Fitting a minibinder to an iron-sulfur cluster repair protein

The surface covered by this binder was a helical patch and a neighboring loop on the iron-sulfur cluster repair di-iron protein from Planctomycetia. The target sequence may represent just one domain of that protein.

Target: MTSCDLDTSVPDWVIEHPETLAVFRALGIDYCCGGKSLAYACQERGLDERMVLNRLYRLLTIERKL

Starting minibinder, 89 residues: SEEERQELIADLREFIKEHKEALPEMKDQEERFKARIAELEAEAGPGDKAKIELIEAVKDVLESHIGNIERVKLMIVRGEALLEEALNS

The two are predicted to dock like this:
């Protein structure tokens, strides 16, 4: 599995897993100031952190099988 | 008031410090974006439309990231100018 988690920045998520970009765009998570974590991006937008993280992990699991 | 001035100075010093500390990581991320794009381009075959579209999307993210780096540099310059004014007032 990936080492990316809630403390990983959105840019680092996209660098490590470019396929996650589609999820971020669908959720309205843009690429604001570097260094901000996924948790911060979720909190800023009122998104459930664990729900978003699980969606990203599920995507990565599916992509690995294909 | 002097209290307000000192609060502003402290806020500006922290603002500047935080932005300066972010730059090395942002520059490293820029290089890692470029490397990832090169990897994707090497993997894409002729006519792989899905991969080509992904590459272009990541390139747009890189361009946005580079713009953010320039914005951080500008905020440092402007922050330092404001700090100098506050110190001299």
């Amino acid at each position: 599995m990936t080492s990316c988690d809630l403390d990983t920045s959105v840019p680092d998520w996209v660098i490590e897993h470019p396929e996650t970009l589609a999820v971020f765009r669908a959720l309205g998570i843009d690429y604001c100031c570097g260094g901000k974590s996924l948790a911060y991006a979720c909190q800023e937008r009122g998104l459930d952190e664990r729900m978003v993280l699980n969606r990203l992990y599920r995507l990565l699991t599916i992509e690995r099988k294909l | 008031s002097e209290e307000e001035r000192q609060e502003l100075i402290a806020d500006l010093r922290e603002f500047i410090k935080e932005h300066k500390e972010a730059l090395p990581e942002m520059k490293d991320q820029e290089e890692r974006f470029k490397a990832r794009i090169a990897e994707l381009e090497a993997e894409a075959g002729p006519g792989d439309k899905a991969k080509i579209e992904l590459i272009e999307a990541v390139k747009d993210v890189l361009e946005s990231h580079i713009g953010n780096i320039e914005r951080v540099k500008l905020m440092i310059v402007r922050g330092e100018a404001l700090l100098e004014e506050a110190l001299n007032s």

All the structures and binding outcomes here were computed, not measured.

Two binder helices met the target. On the first, Q29 hydrogen-bonded to target S9 and D12, R32 formed salt bridges with D12 and E16, and F33 lay against nonpolar P11, V14 and I15. Binder R36 hydrogen-bonded to the backbone of I15, while L40 touched target P18. On the second helix, L54 also touched P18, V61 met target L21 and Y31, and N68 hydrogen-bonded to the backbone of Y31. Each new design was compared with its parent, the best design up to that point.

The first design changed F to M at position 33 and R to I at position 36, and its predicted binding was far weaker than the parent's. It gave up an aromatic ring against target P11, V14 and I15, and isoleucine could not supply arginine's hydrogen bond. Either loss may have mattered, but no reliable bound structure emerged.

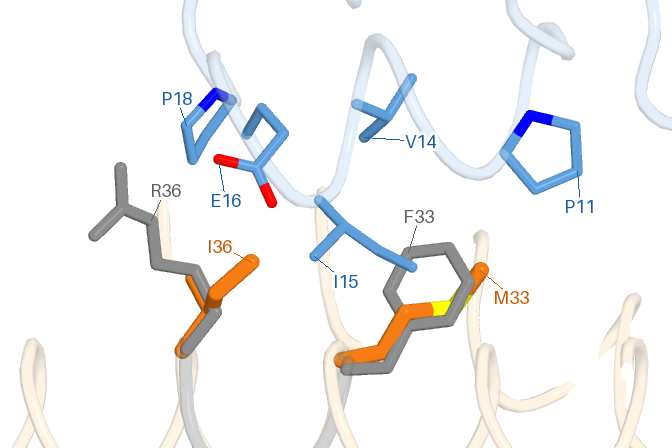
Mutations F to M at 33 and R to I at 36, overlaid on the parent's pose near target P11, I15 and P18, with old side chains gray, new ones orange and target residues blue. Throughout, dashed lines are the polar contacts of just the one model drawn; the text goes by what most predictions agree on, which may be fewer bonds.

With R changed to L at position 36 and N to M at position 68, the binder was predicted to bind less strongly. Its placement was uncertain, but neither new side chain could keep the old hydrogen bonds to the target backbone at I15 and Y31, a plausible cost.

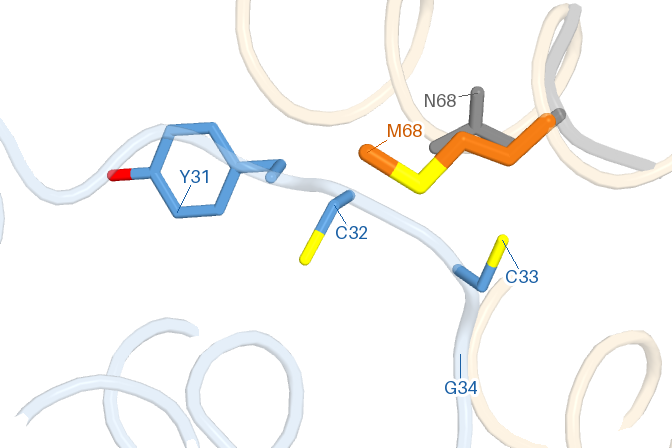
N to M at 68, overlaid on the parent's pose near target Y31 through G34.

When it came to Q to F at position 29 and F to I at position 33, modelled binding got worse. Phenylalanine lacked the amide that had bonded to target S9 and D12, and isoleucine offered a different shape to the nonpolar patch. The new contacts could not be established.

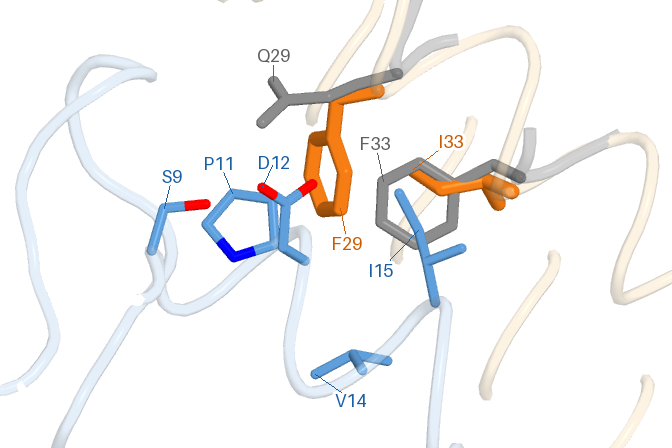
Q to F at 29 and F to I at 33, overlaid on the parent's pose near target S9, D12 and I15.

For R to F at position 32 with N to I at position 68, expected binding was weaker than the parent's. There was no dependable pose, though losing the salt bridges to target D12 and E16 or the hydrogen bond to Y31 could explain the drop.

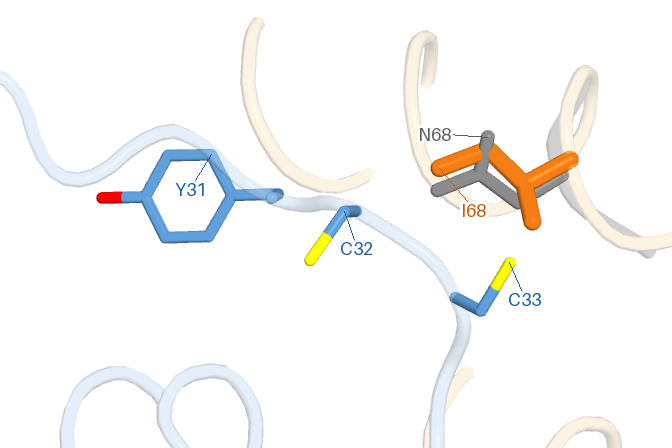
N to I at 68, overlaid on the parent's pose near target Y31, C32 and C33.

Changing F to L at position 33 and H to F at position 65 loosened predicted binding. Leucine offered target P11, V14 and I15 a smaller surface, while H65, on the second helix, had made no lasting contact. With the binder's placement unresolved, the cause remained unclear.

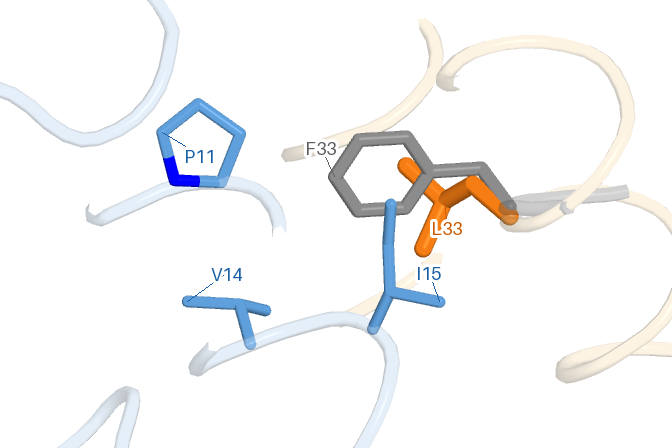
F to L at 33, with target P11, V14 and I15.

As for Q to L at position 29 and R to M at position 32, computed binding got worse. Both original residues had made polar contacts with target D12. Nonpolar replacements may have left that acid without partners, although no trustworthy structure was available to check.

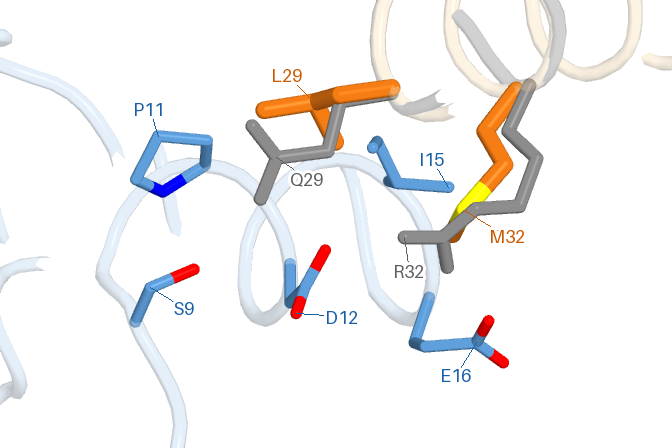
Q to L at 29 and R to M at 32, overlaid on the parent's pose near target S9, D12 and E16.

For M to Y at position 26 with V to F at position 61, predicted binding was far stronger than the parent's. On the first helix, Y26 hydrogen-bonded to the backbone of target G34, where methionine had made no stable contact. F61 kept valine's contacts with L21 and Y31 and also reached P11 and V14, probably filling the nonpolar surface more fully. Nearby, binder H65 gained contact with P11 and a hydrogen bond to Y31. Either mutation could have driven the gain, and both were carried forward.

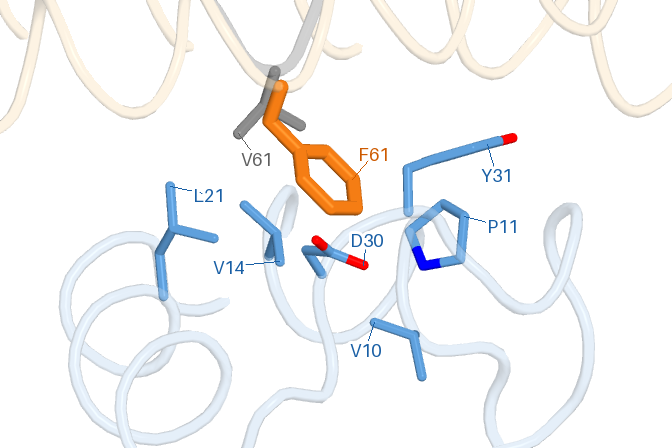
V to F at 61, with target P11, V14, L21 and Y31.

With R changed to M at position 32 and F to V at position 33, this new parent was predicted to bind far less strongly. The variant could not be placed reliably. It lacked both the charge that had paired with target D12 and the ring that had covered P11, V14 and I15.

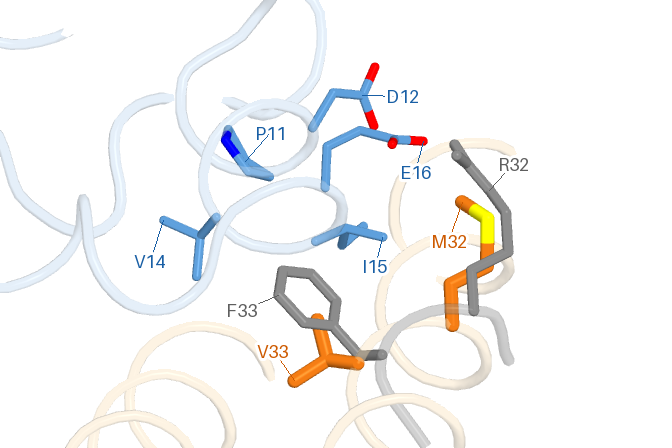
R to M at 32 and F to V at 33, with target P11, D12 and I15.

When it came to L to W at position 40 and L to V at position 54, modelled binding got worse. Both positions touched target P18 before and after, and binder V58 even gained contacts with V14 and P18. The contacts did not explain the decline.

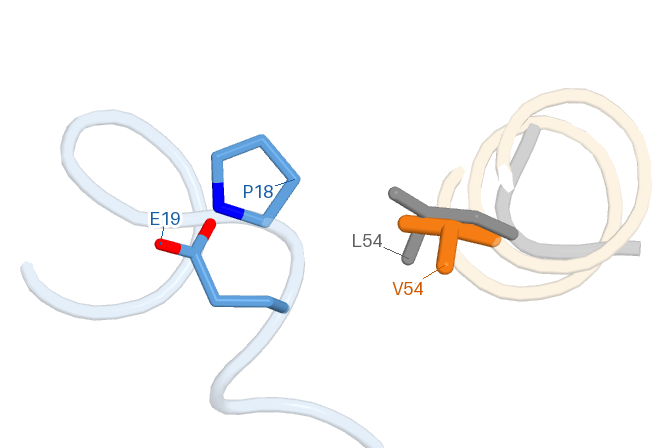
L to V at 54, with target P18 and E19.

For N to E at position 68 with E to A at position 85, expected binding was stronger than the parent's. Position 68 stayed against target Y31 but let go of G34, while position 85, further along the second helix, had no regular partner either way. The hydrogen bond to the G34 backbone passed from binder Y26 to Q29, and H65 lost contact with P11. These shifts offered no clear cause, but the design became the parent.

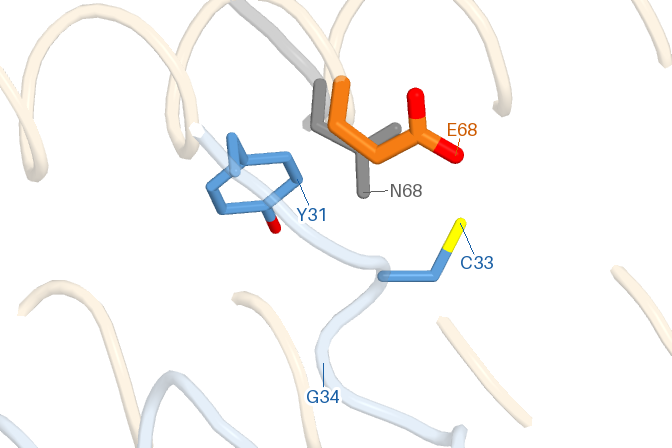
N to E at 68, with target Y31, C33 and G34.

With F changed to G at position 33 and A to Y at position 50, the binder was predicted to bind about as strongly. Glycine only grazed target I15, and Y50 only brushed E19. Binder Q29 lost its hold on D12 and I15, while E25 and Y26 found new contacts along the target loop from C33 to G35. Those gains may have offset the missing ring. The parent was retained.

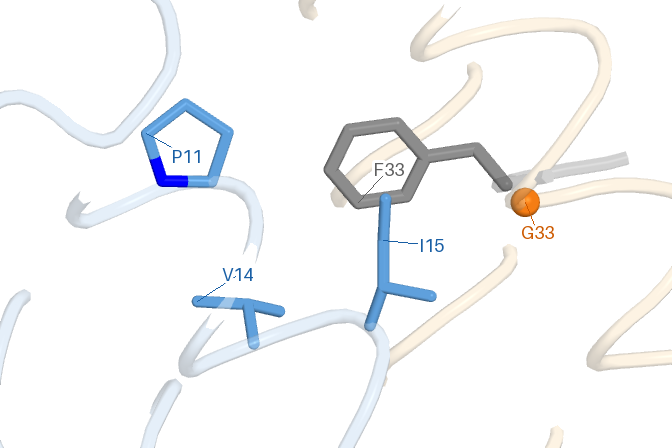
F to G at 33, with target P11, V14 and I15.

As for D to E at position 11 and K to L at position 27, computed binding got better. Neither of these first-helix positions held a steady contact before or after, so the interface gave no explanation. An effect on the binder's own fold was one possibility. Both mutations were kept.

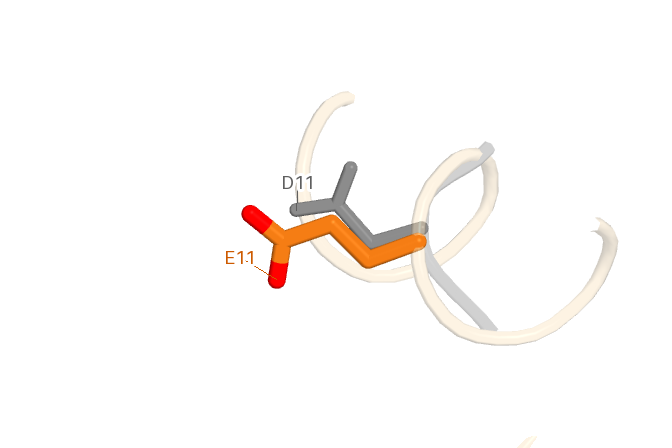
D to E at binder position 11, with no target residue near enough to draw.

For F to G at position 33 with S to E at position 64, predicted binding was stronger than the parent's. Serine had simply touched target Y31, whereas the longer, negatively charged glutamate also hydrogen-bonded to it and formed a salt bridge with R25. Glycine gave up most of the ring's contacts, while binder Q29 reached P11 and Y26 reached C33. The salt bridge was a likely contributor, although E64 was not tested alone. This design became the parent.

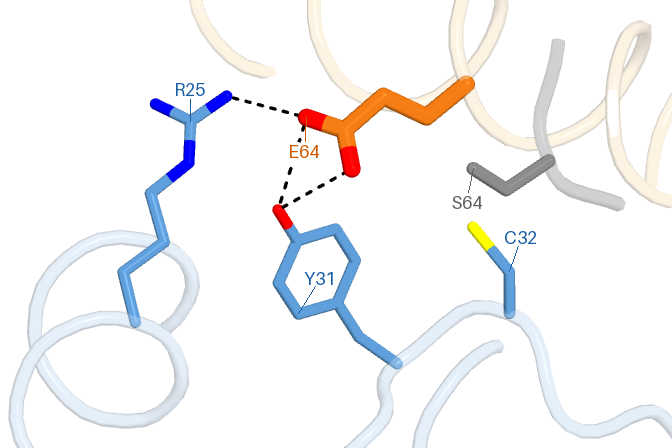
S to E at 64, with target R25, Y31 and C32.

Changing K to L at position 51 and E to N at position 68 made predicted binding far weaker. Position 51 had no persistent target contact in either form. E68, which by now rested against target C32, gave way to an asparagine that hydrogen-bonded to the C32 backbone. That exchange did not account for so large a loss.

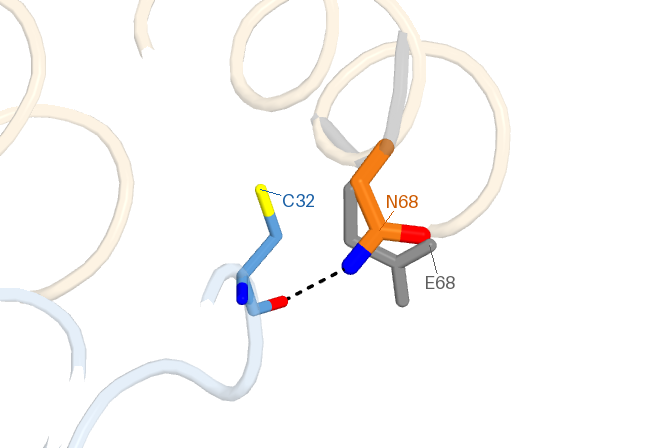
E to N at 68, with target C32.

When it came to E to Q at position 64 and E to D at position 68, modelled binding got much worse. Neutral Q64 kept the contacts with target Y31 but lost the salt bridge to R25. The shorter D68 scarcely reached Y31 and C32, and binder F61 lost C32. Both charge and reach may have mattered.

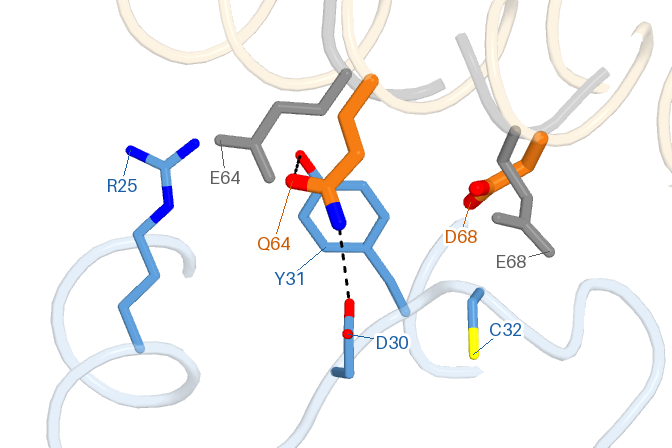
E to Q at 64 and E to D at 68, with target R25, Y31 and C32.

For Q to L at position 29 with L to F at position 54, expected binding was far weaker than the parent's. Leucine could not reproduce glutamine's hydrogen bond to the target G34 backbone, and phenylalanine may have fitted poorly beside P18 and E19. Without a credible pose, both explanations remained tentative.

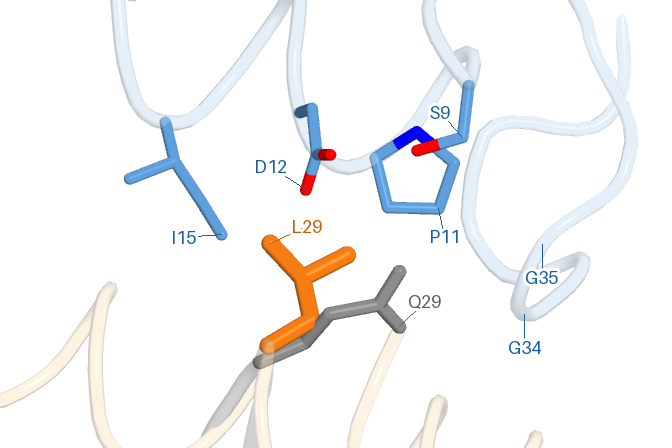
Q to L at 29, overlaid on the parent's pose near target P11, I15 and G34.

With E changed to Y at position 25 and E to D at position 64, the binder was predicted to bind far less strongly. Y25 lay against target G34 and G35 and removed a negative charge near D12, which would ordinarily help. D64 kept a hydrogen bond to Y31 but lost the R25 salt bridge, suggesting that the acid needed glutamate's length. Binder F61 again lost C32.

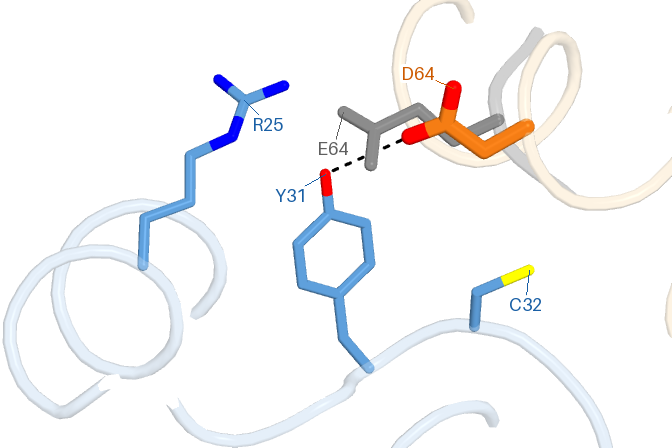
E to D at 64, with target R25, Y31 and C32.

As for E to D at position 18 and G to L at position 33, computed binding got worse. Binder position 18 made no steady contact either way. Leucine restored fuller contact with target I15, and several earlier contacts returned, but binder R36 lost its bond to the E16 backbone, L54 lost E19 and A57 lost P18. The extra bulk may have changed how the helices sat.

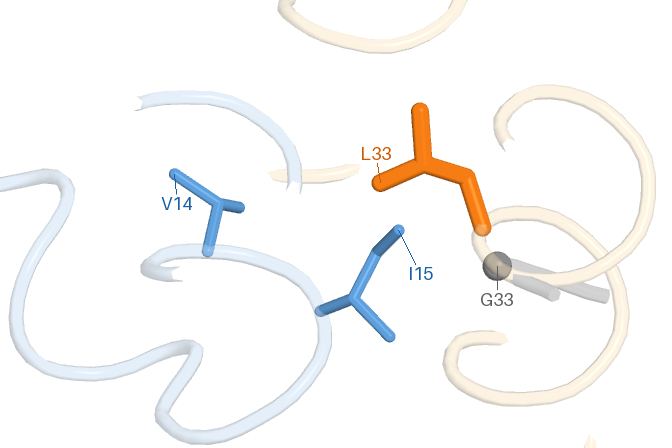
G to L at 33, with target V14 and I15.

For Q to N at position 29 with D to W at position 60, predicted binding was far weaker than the parent's. N29 hydrogen-bonded to the target backbone at C33 and G34 but no longer touched I15. W60 lay against L21 and R25 in place of aspartate's salt bridge, and binder E64 lost its bridge to R25 too. Leaving that arginine without either acid was a plausible cause.

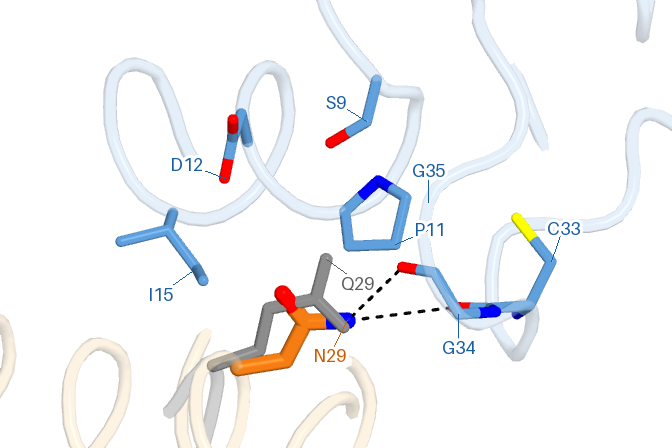
Q to N at 29, with target P11, I15, C33 and G34.

The best design overall was the one that added G33 and E64 to the previously accepted E11, Y26, L27, F61, E68 and A85. Its predicted binding was far stronger than the starting design's, and its interface was modelled with confidence.

Final sequence: SEEERQELIAELREFIKEHKEALPEYLDQEERGKARIAELEAEAGPGDKAKIELIEAVKDFLEEHIGEIERVKLMIVRGEALLEAALNS

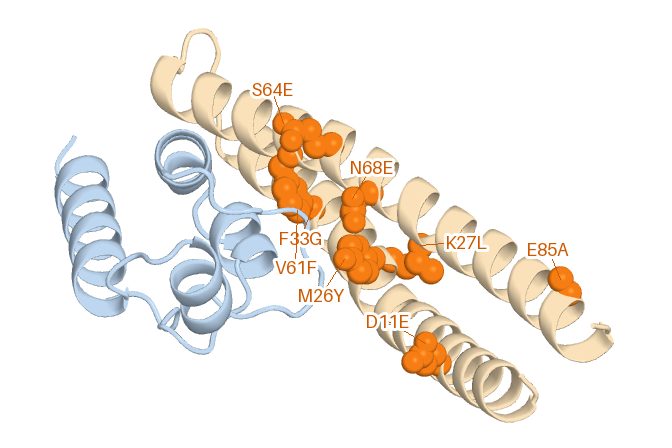
The final complex, with the target pale blue, the binder pale orange and side chains that differ from the start as orange spheres.

Taken together, the predictions favored an aromatic center with polar contacts around it. Binder F61 covered target P11, V14, I15, Y31 and C32. Beside it, the acids D60 and E64 paired with target R25, and E68 reached C32. On the first helix, aromatic Y26 and the amide of Q29 held the loop around G34, positively charged R32 paired with D12, and R36 bonded to the backbone of I15 and E16. Modest nonpolar side chains at 54, 57 and 58 covered target P18. Position 33 could be as small as glycine in designs that already carried Y26 and F61.

The predictions disfavored designs that put nonpolar residues at 29, 32 or 36, shortened or neutralized the glutamates at 64 and 68, or placed large rings at 40, 54 or 60. Because mutations came in pairs, each of these preferences was an inference, but added nonpolar surface repeatedly failed to make up for lost polar partners.